Notes on a minibinder for a Streptomyces pyridoxamine 5'-phosphate oxidase family protein

The target was a pyridoxamine 5'-phosphate oxidase family protein from Streptomyces, possibly a single domain of it. The binder was an 88-residue minibinder with three helices. The structures and the binding effects given here are all computed predictions; none was measured in the laboratory.

Target sequence: MFQNDAFRALDRQECMRLLAKVPVGRVVYTRQALPAVLPVNFSLDADASVLLCTSPGSDLVRAIDGVVIAFEADEFDAASRSGWSVVVTGRATEVTDPAEHERLLQSGPSSWMPLRDAVFVRIESEMVTGRELRGTPGAR
Starting binder sequence: HDDDDDDARGIIIFWQINTLFIVLAVIGAQMERLERAGREDSDEYRMLRENYRSILDRVASQLESIPDGALSDDMREYLADEYDRRMS

The site on the target was mostly strand surface. Greasy residues (F7, V28, I69, A70, F76, V87, L133) lay among charged ones (E72, D74, R81, R131), with the loop residues Q32 and A33 at one side. In the starting model, the binder's helix 1 covered most of this surface. Helix 2 met A33 through M47, L48 and N51, and helix 3 met F7 through M75 and Y78. The starting design was the first baseline.

The first mutant carried N51Y. N51, on helix 2 of the binder, used its side chain to hydrogen-bond the backbone of target A33. N51Y: predicted to be a much worse binder. The baseline stayed as it was. The model gave no reliable position for Y51, so its contacts are unknown; a likely reason is that the bulky ring could not replace the small amide.

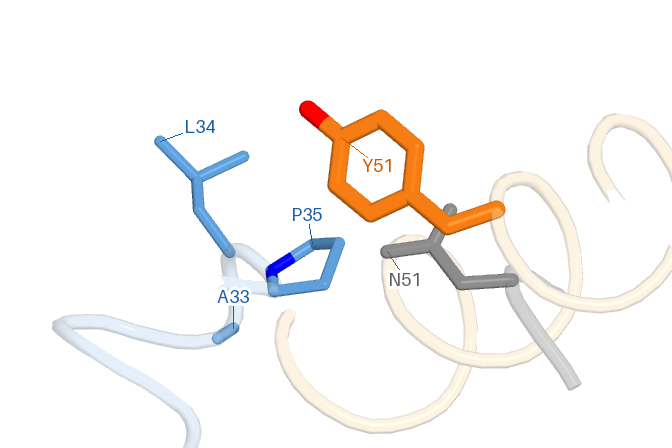
Close-up of N51Y with target residues A33, L34 and P35 in blue, the old side chain in gray and the new one in orange. Here and below, any dashes link polar atoms that lie close in one sampled model; the description keeps to bonds found in a majority of the models.

The next mutant combined I22K and N51H. I22, on helix 1, sat against target V28, E72 and V87, while N51 made the A33 bond described above. The predicted binding call for the pair was a large loss, and the baseline was kept. Neither new side chain was placed reliably. Putting a charged lysine among valines probably hurt, but the two substitutions were not separated.

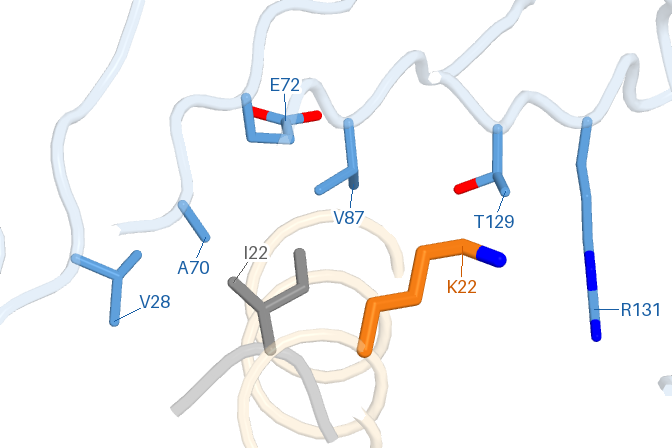
Close-up of I22K with target residues V28, A70, E72, V87, T129 and R131.

L48I came next, alone. L48, on helix 2, packed against target A33. Given L48I, the variant was expected to fall far short of the baseline, which was retained. The two side chains are equally greasy and equal in size, differing only in where they branch. With no dependable pose for I48, the contacts do not explain so large a drop.

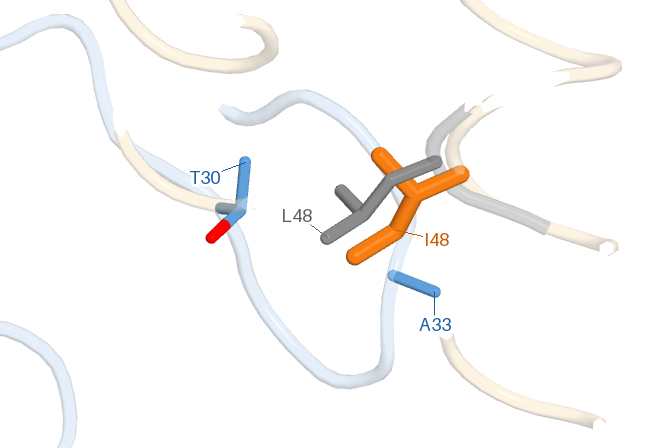
Close-up of L48I with target residues T30 and A33.

The following mutant paired N18S with Q30E, both on helix 1. N18 made only slight contact with target S85. Q30 packed on target T30, and its side chain hydrogen-bonded the backbone of V68. The variant behaved, in the prediction, as a badly compromised binder, so the baseline did not change. Neither new residue had a trustworthy position. Q30E put a negative charge where a neutral amide had been, which may have mattered, though N18S cannot be ruled out.

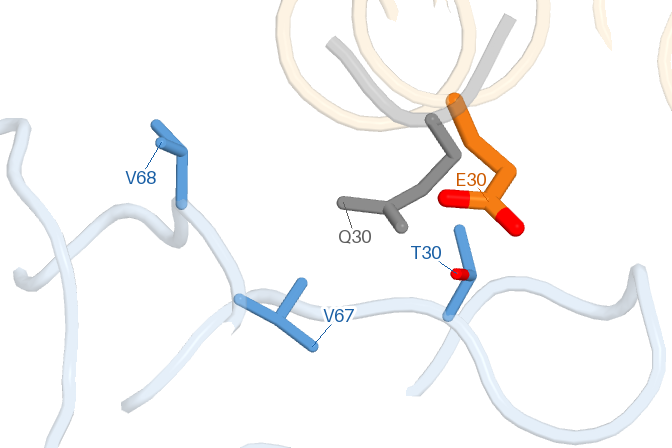
Close-up of Q30E with target residues T30, V67 and V68.

N18H and D74P were then made together. N18 still had its slight contact with S85, and the binder's D74, on helix 3, lightly touched target N4 and F7. N18H with D74P: predicted to be a better binder. Both substitutions were carried forward in a new baseline. H18 now hydrogen-bonded S85, and P74 kept a light contact with F7. The new polar contact is a plausible source of the gain, but the pair was not split.

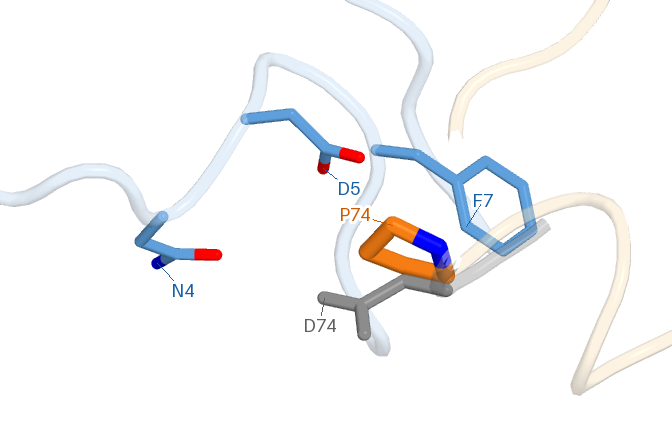
Close-up of D74P on the binder with target residues N4, D5 and F7.

The next mutant joined V59A and Y78W. V59, on helix 2, had no steady contact with the target; Y78, on helix 3, packed on target F7 and R131. The predicted binding call was a large loss, and the baseline stood. W78 had no dependable pose, nor did A59, so the model shows neither a cause nor which substitution was responsible.

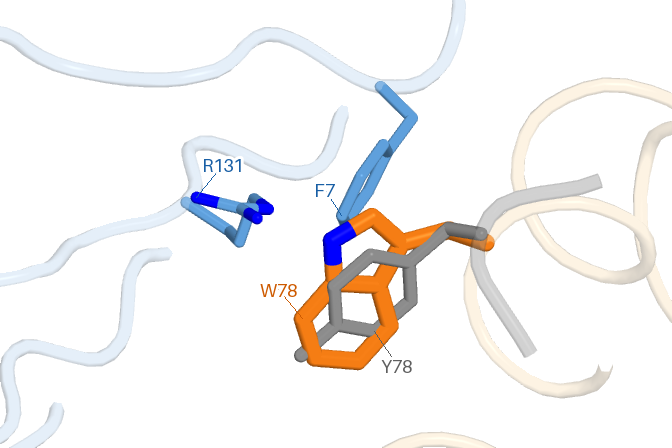
Close-up of Y78W, made together with V59A, with target residues F7 and R131.

I22V was tried with P74A. I22 packed on V28, E72 and V87, and P74 grazed F7. Given this pair, the variant was expected to fall short of the baseline, by a plain rather than a large margin, and it was not adopted. V22 kept V28 and V87 but lost E72, while A74 lightly touched N4 and F7. The smaller valine probably filled the site less well, although P74A may have contributed.

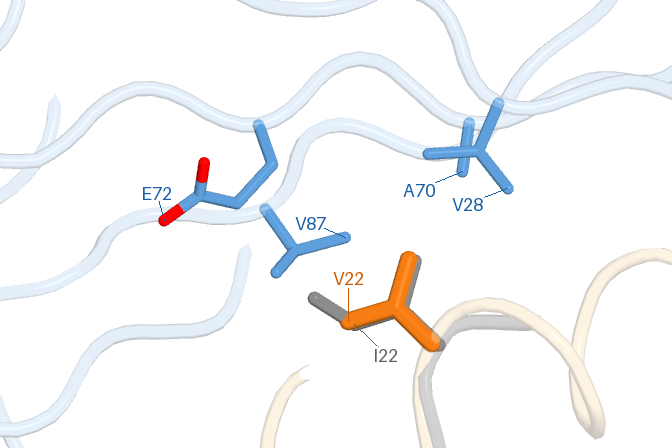
Close-up of I22V with target residues V28, A70, E72 and V87.

Another pair was A29E with Y78L. A29, on helix 1, packed on target V68, and Y78 on F7 and R131. The variant behaved, by prediction, as a severely compromised binder, and the baseline held. Neither new side chain was confidently placed. A29E brought bulk and charge to a small greasy contact, and Y78L removed an aromatic ring; either could account for the loss.

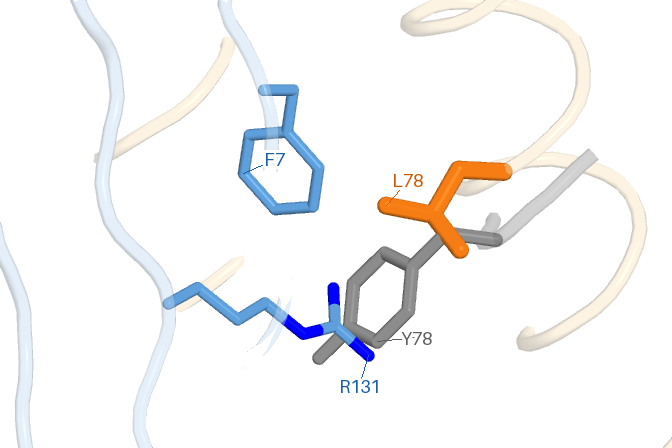
Close-up of Y78L with target residues F7 and R131.

H18I and Q30D were combined next. H18 hydrogen-bonded S85; Q30 packed on T30 and bonded the backbone of V68. H18I with Q30D: predicted to be a much worse binder. The baseline was unchanged. The poses were again unreliable. Isoleucine's side chain cannot hydrogen-bond S85, and aspartate is both shorter than glutamine and charged, so both substitutions are suspects.

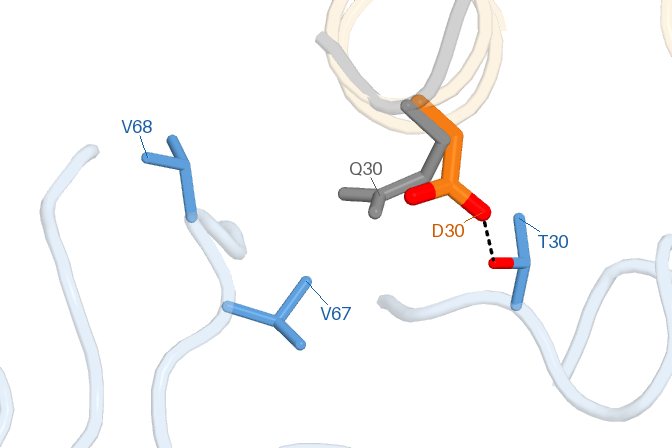
Close-up of Q30D with target residues T30, V67 and V68.

Q30N then tested position 30 alone, where glutamine made the same two contacts. The predicted binding call was a large loss, and the baseline stayed. N30 hydrogen-bonded T30 but no longer the backbone of V68, and the hydrogen bond from the backbone of binder D4 to target R81 also disappeared. Asparagine has the same amide on a shorter side chain, which probably could not keep the V68 bond.

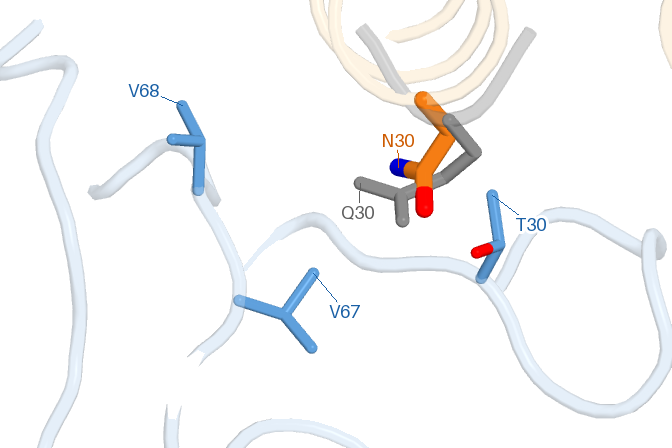
Close-up of Q30N with target residues T30, V67 and V68.

Q30N was made again, this time with N51T. Q30 and N51 held the backbones of V68 and A33 respectively. The variant was expected to fall short of the baseline, plainly but less severely than with Q30N alone, and was set aside. T51 kept the bond to the A33 backbone, whereas N30 only grazed T30, V67 and V68. The weakened contacts at position 30 fit the loss; why it was smaller is unclear.

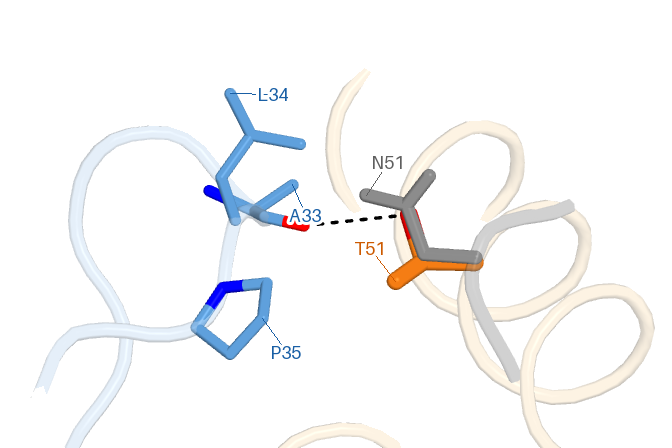
Close-up of N51T with target residues A33, L34 and P35.

E44K was a single substitution on helix 2, where E44 made slight contact with A33. The variant behaved in the model as a badly compromised binder, leaving the baseline in place. K44 had no reliable pose. The substitution reversed a charge, but so light a contact does not explain the size of the drop.

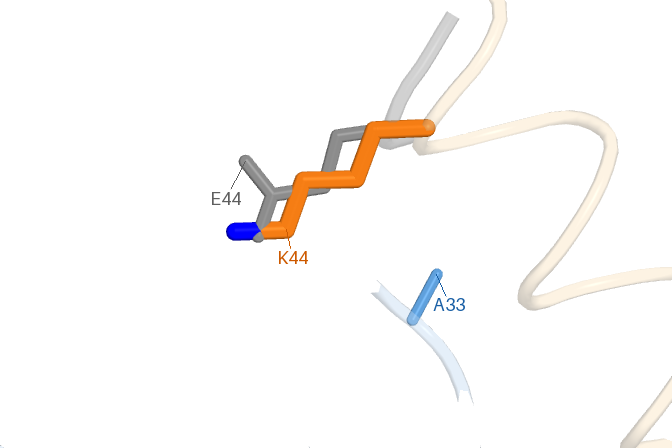
Close-up of E44K with target residue A33.

F14P and W15Y changed neighbors on helix 1. F14 packed on target F7, and W15 on F76 and S85. F14P with W15Y: predicted to be a much worse binder. The baseline remained. Neither residue was placed dependably. Proline tends to break a helix, a likely problem in the middle of helix 1, but the share due to W15Y is unknown.

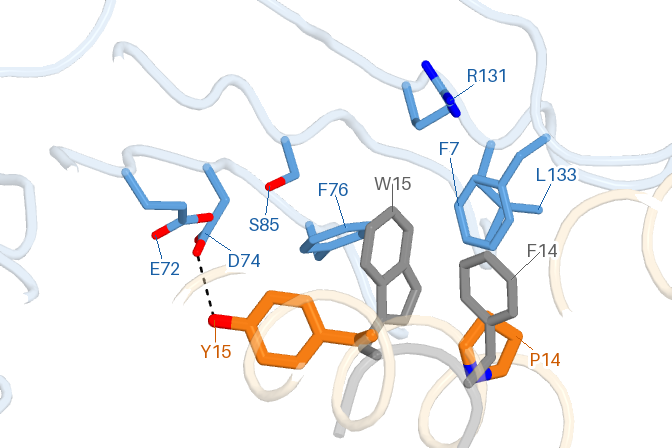
Close-up of F14P and W15Y with target residues F7, E72, D74, F76, S85, R131 and L133.

W15K was paired with L79A. W15 packed on F76 and S85; L79, on helix 3, had no steady target contact. The predicted binding call was a gain, and both substitutions entered the baseline. K15 formed a salt bridge with the target's D74 and still packed on F76, which F14 now reached too. The D4 backbone bond to R81 was lost. Pairing opposite charges probably helped, though L79A was not tested apart.

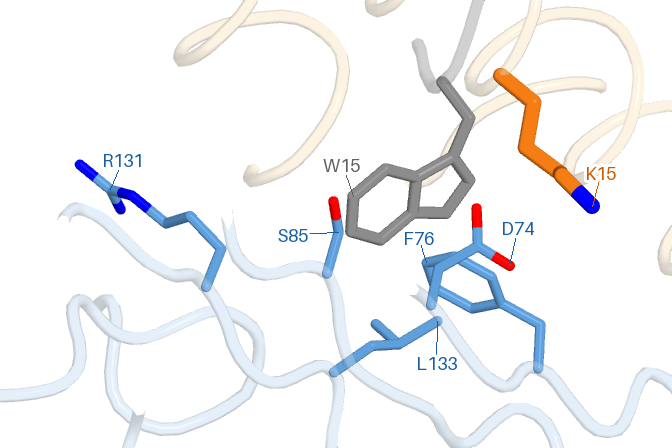
Close-up of W15K with target residues D74, F76, S85, R131 and L133.

Y78W returned, now alone and on the updated baseline. Y78 packed on F7 and R131. Given Y78W, the variant was expected to surpass the baseline, and it became the new one. W78 kept both contacts, and P74 now packed firmly on F7. The larger aromatic surface probably suited this patch. The earlier failure came with V59A and on a different baseline, so its cause stays open.

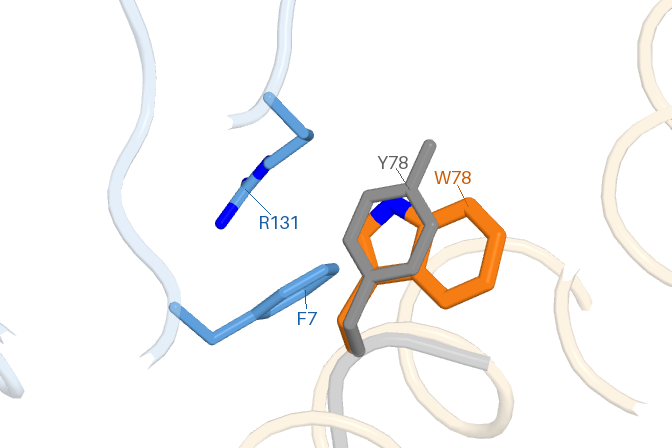
Close-up of Y78W, made alone, with target residues F7 and R131.

D5Y changed a loop residue near the start of the binder, where D5 lightly touched target R81. The variant behaved, as predicted, like a compromised binder, and the baseline was kept. Y5 had no steady contact with the target. Losing a negative charge near an arginine is the likeliest reason.

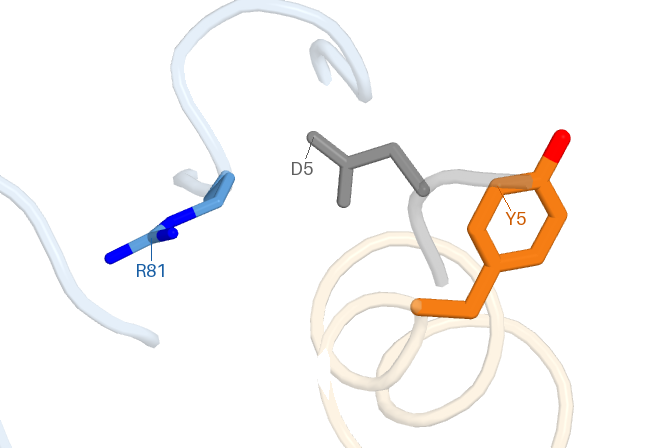
Close-up of D5Y with target residue R81.

The best design overall was therefore the Y78W mutant, which carried N18H, D74P, W15K, L79A and Y78W relative to the start. It was predicted to bind far better than the starting design.

Final binder sequence: HDDDDDDARGIIIFKQIHTLFIVLAVIGAQMERLERAGREDSDEYRMLRENYRSILDRVASQLESIPDGALSDPMREWAADEYDRRMS

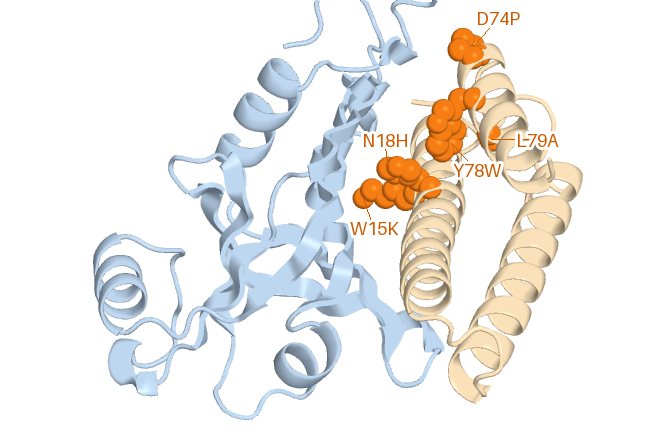
The whole final complex, with the target in pale blue, the binder in pale orange and the side chains that differ from the start as orange spheres.

The predictions favor a binder whose helix 1 supplies most of the interface. Its greasy face needs side chains that fill the space: I22, V23 and V26 against the V28 area, F14 against F7 and F76, and small A29 beside V68. Charge at 22 or 29 and proline at 14 are best avoided, though each was tested only in a pair.

Polar positions need a close fit. Position 30 favors glutamine, long enough to reach the V68 backbone and uncharged; asparagine lost on its own, and the acids lost in pairs. Position 51 needs a compact side chain that can bond the A33 backbone. Asparagine did this, threonine kept the bond in a losing pair, and tyrosine alone fared badly. Leucine at 48 and glutamate at 44 should stay, even without a clear structural reason.

Charges should complement the target: lysine at 15 facing D74, and acids near R81, where D7 formed a salt bridge in the final model. Histidine at 18 suits S85, but its benefit was never separated from that of D74P. At 78, a broad aromatic ring suits F7 and R131, with tryptophan favored over tyrosine in the final background.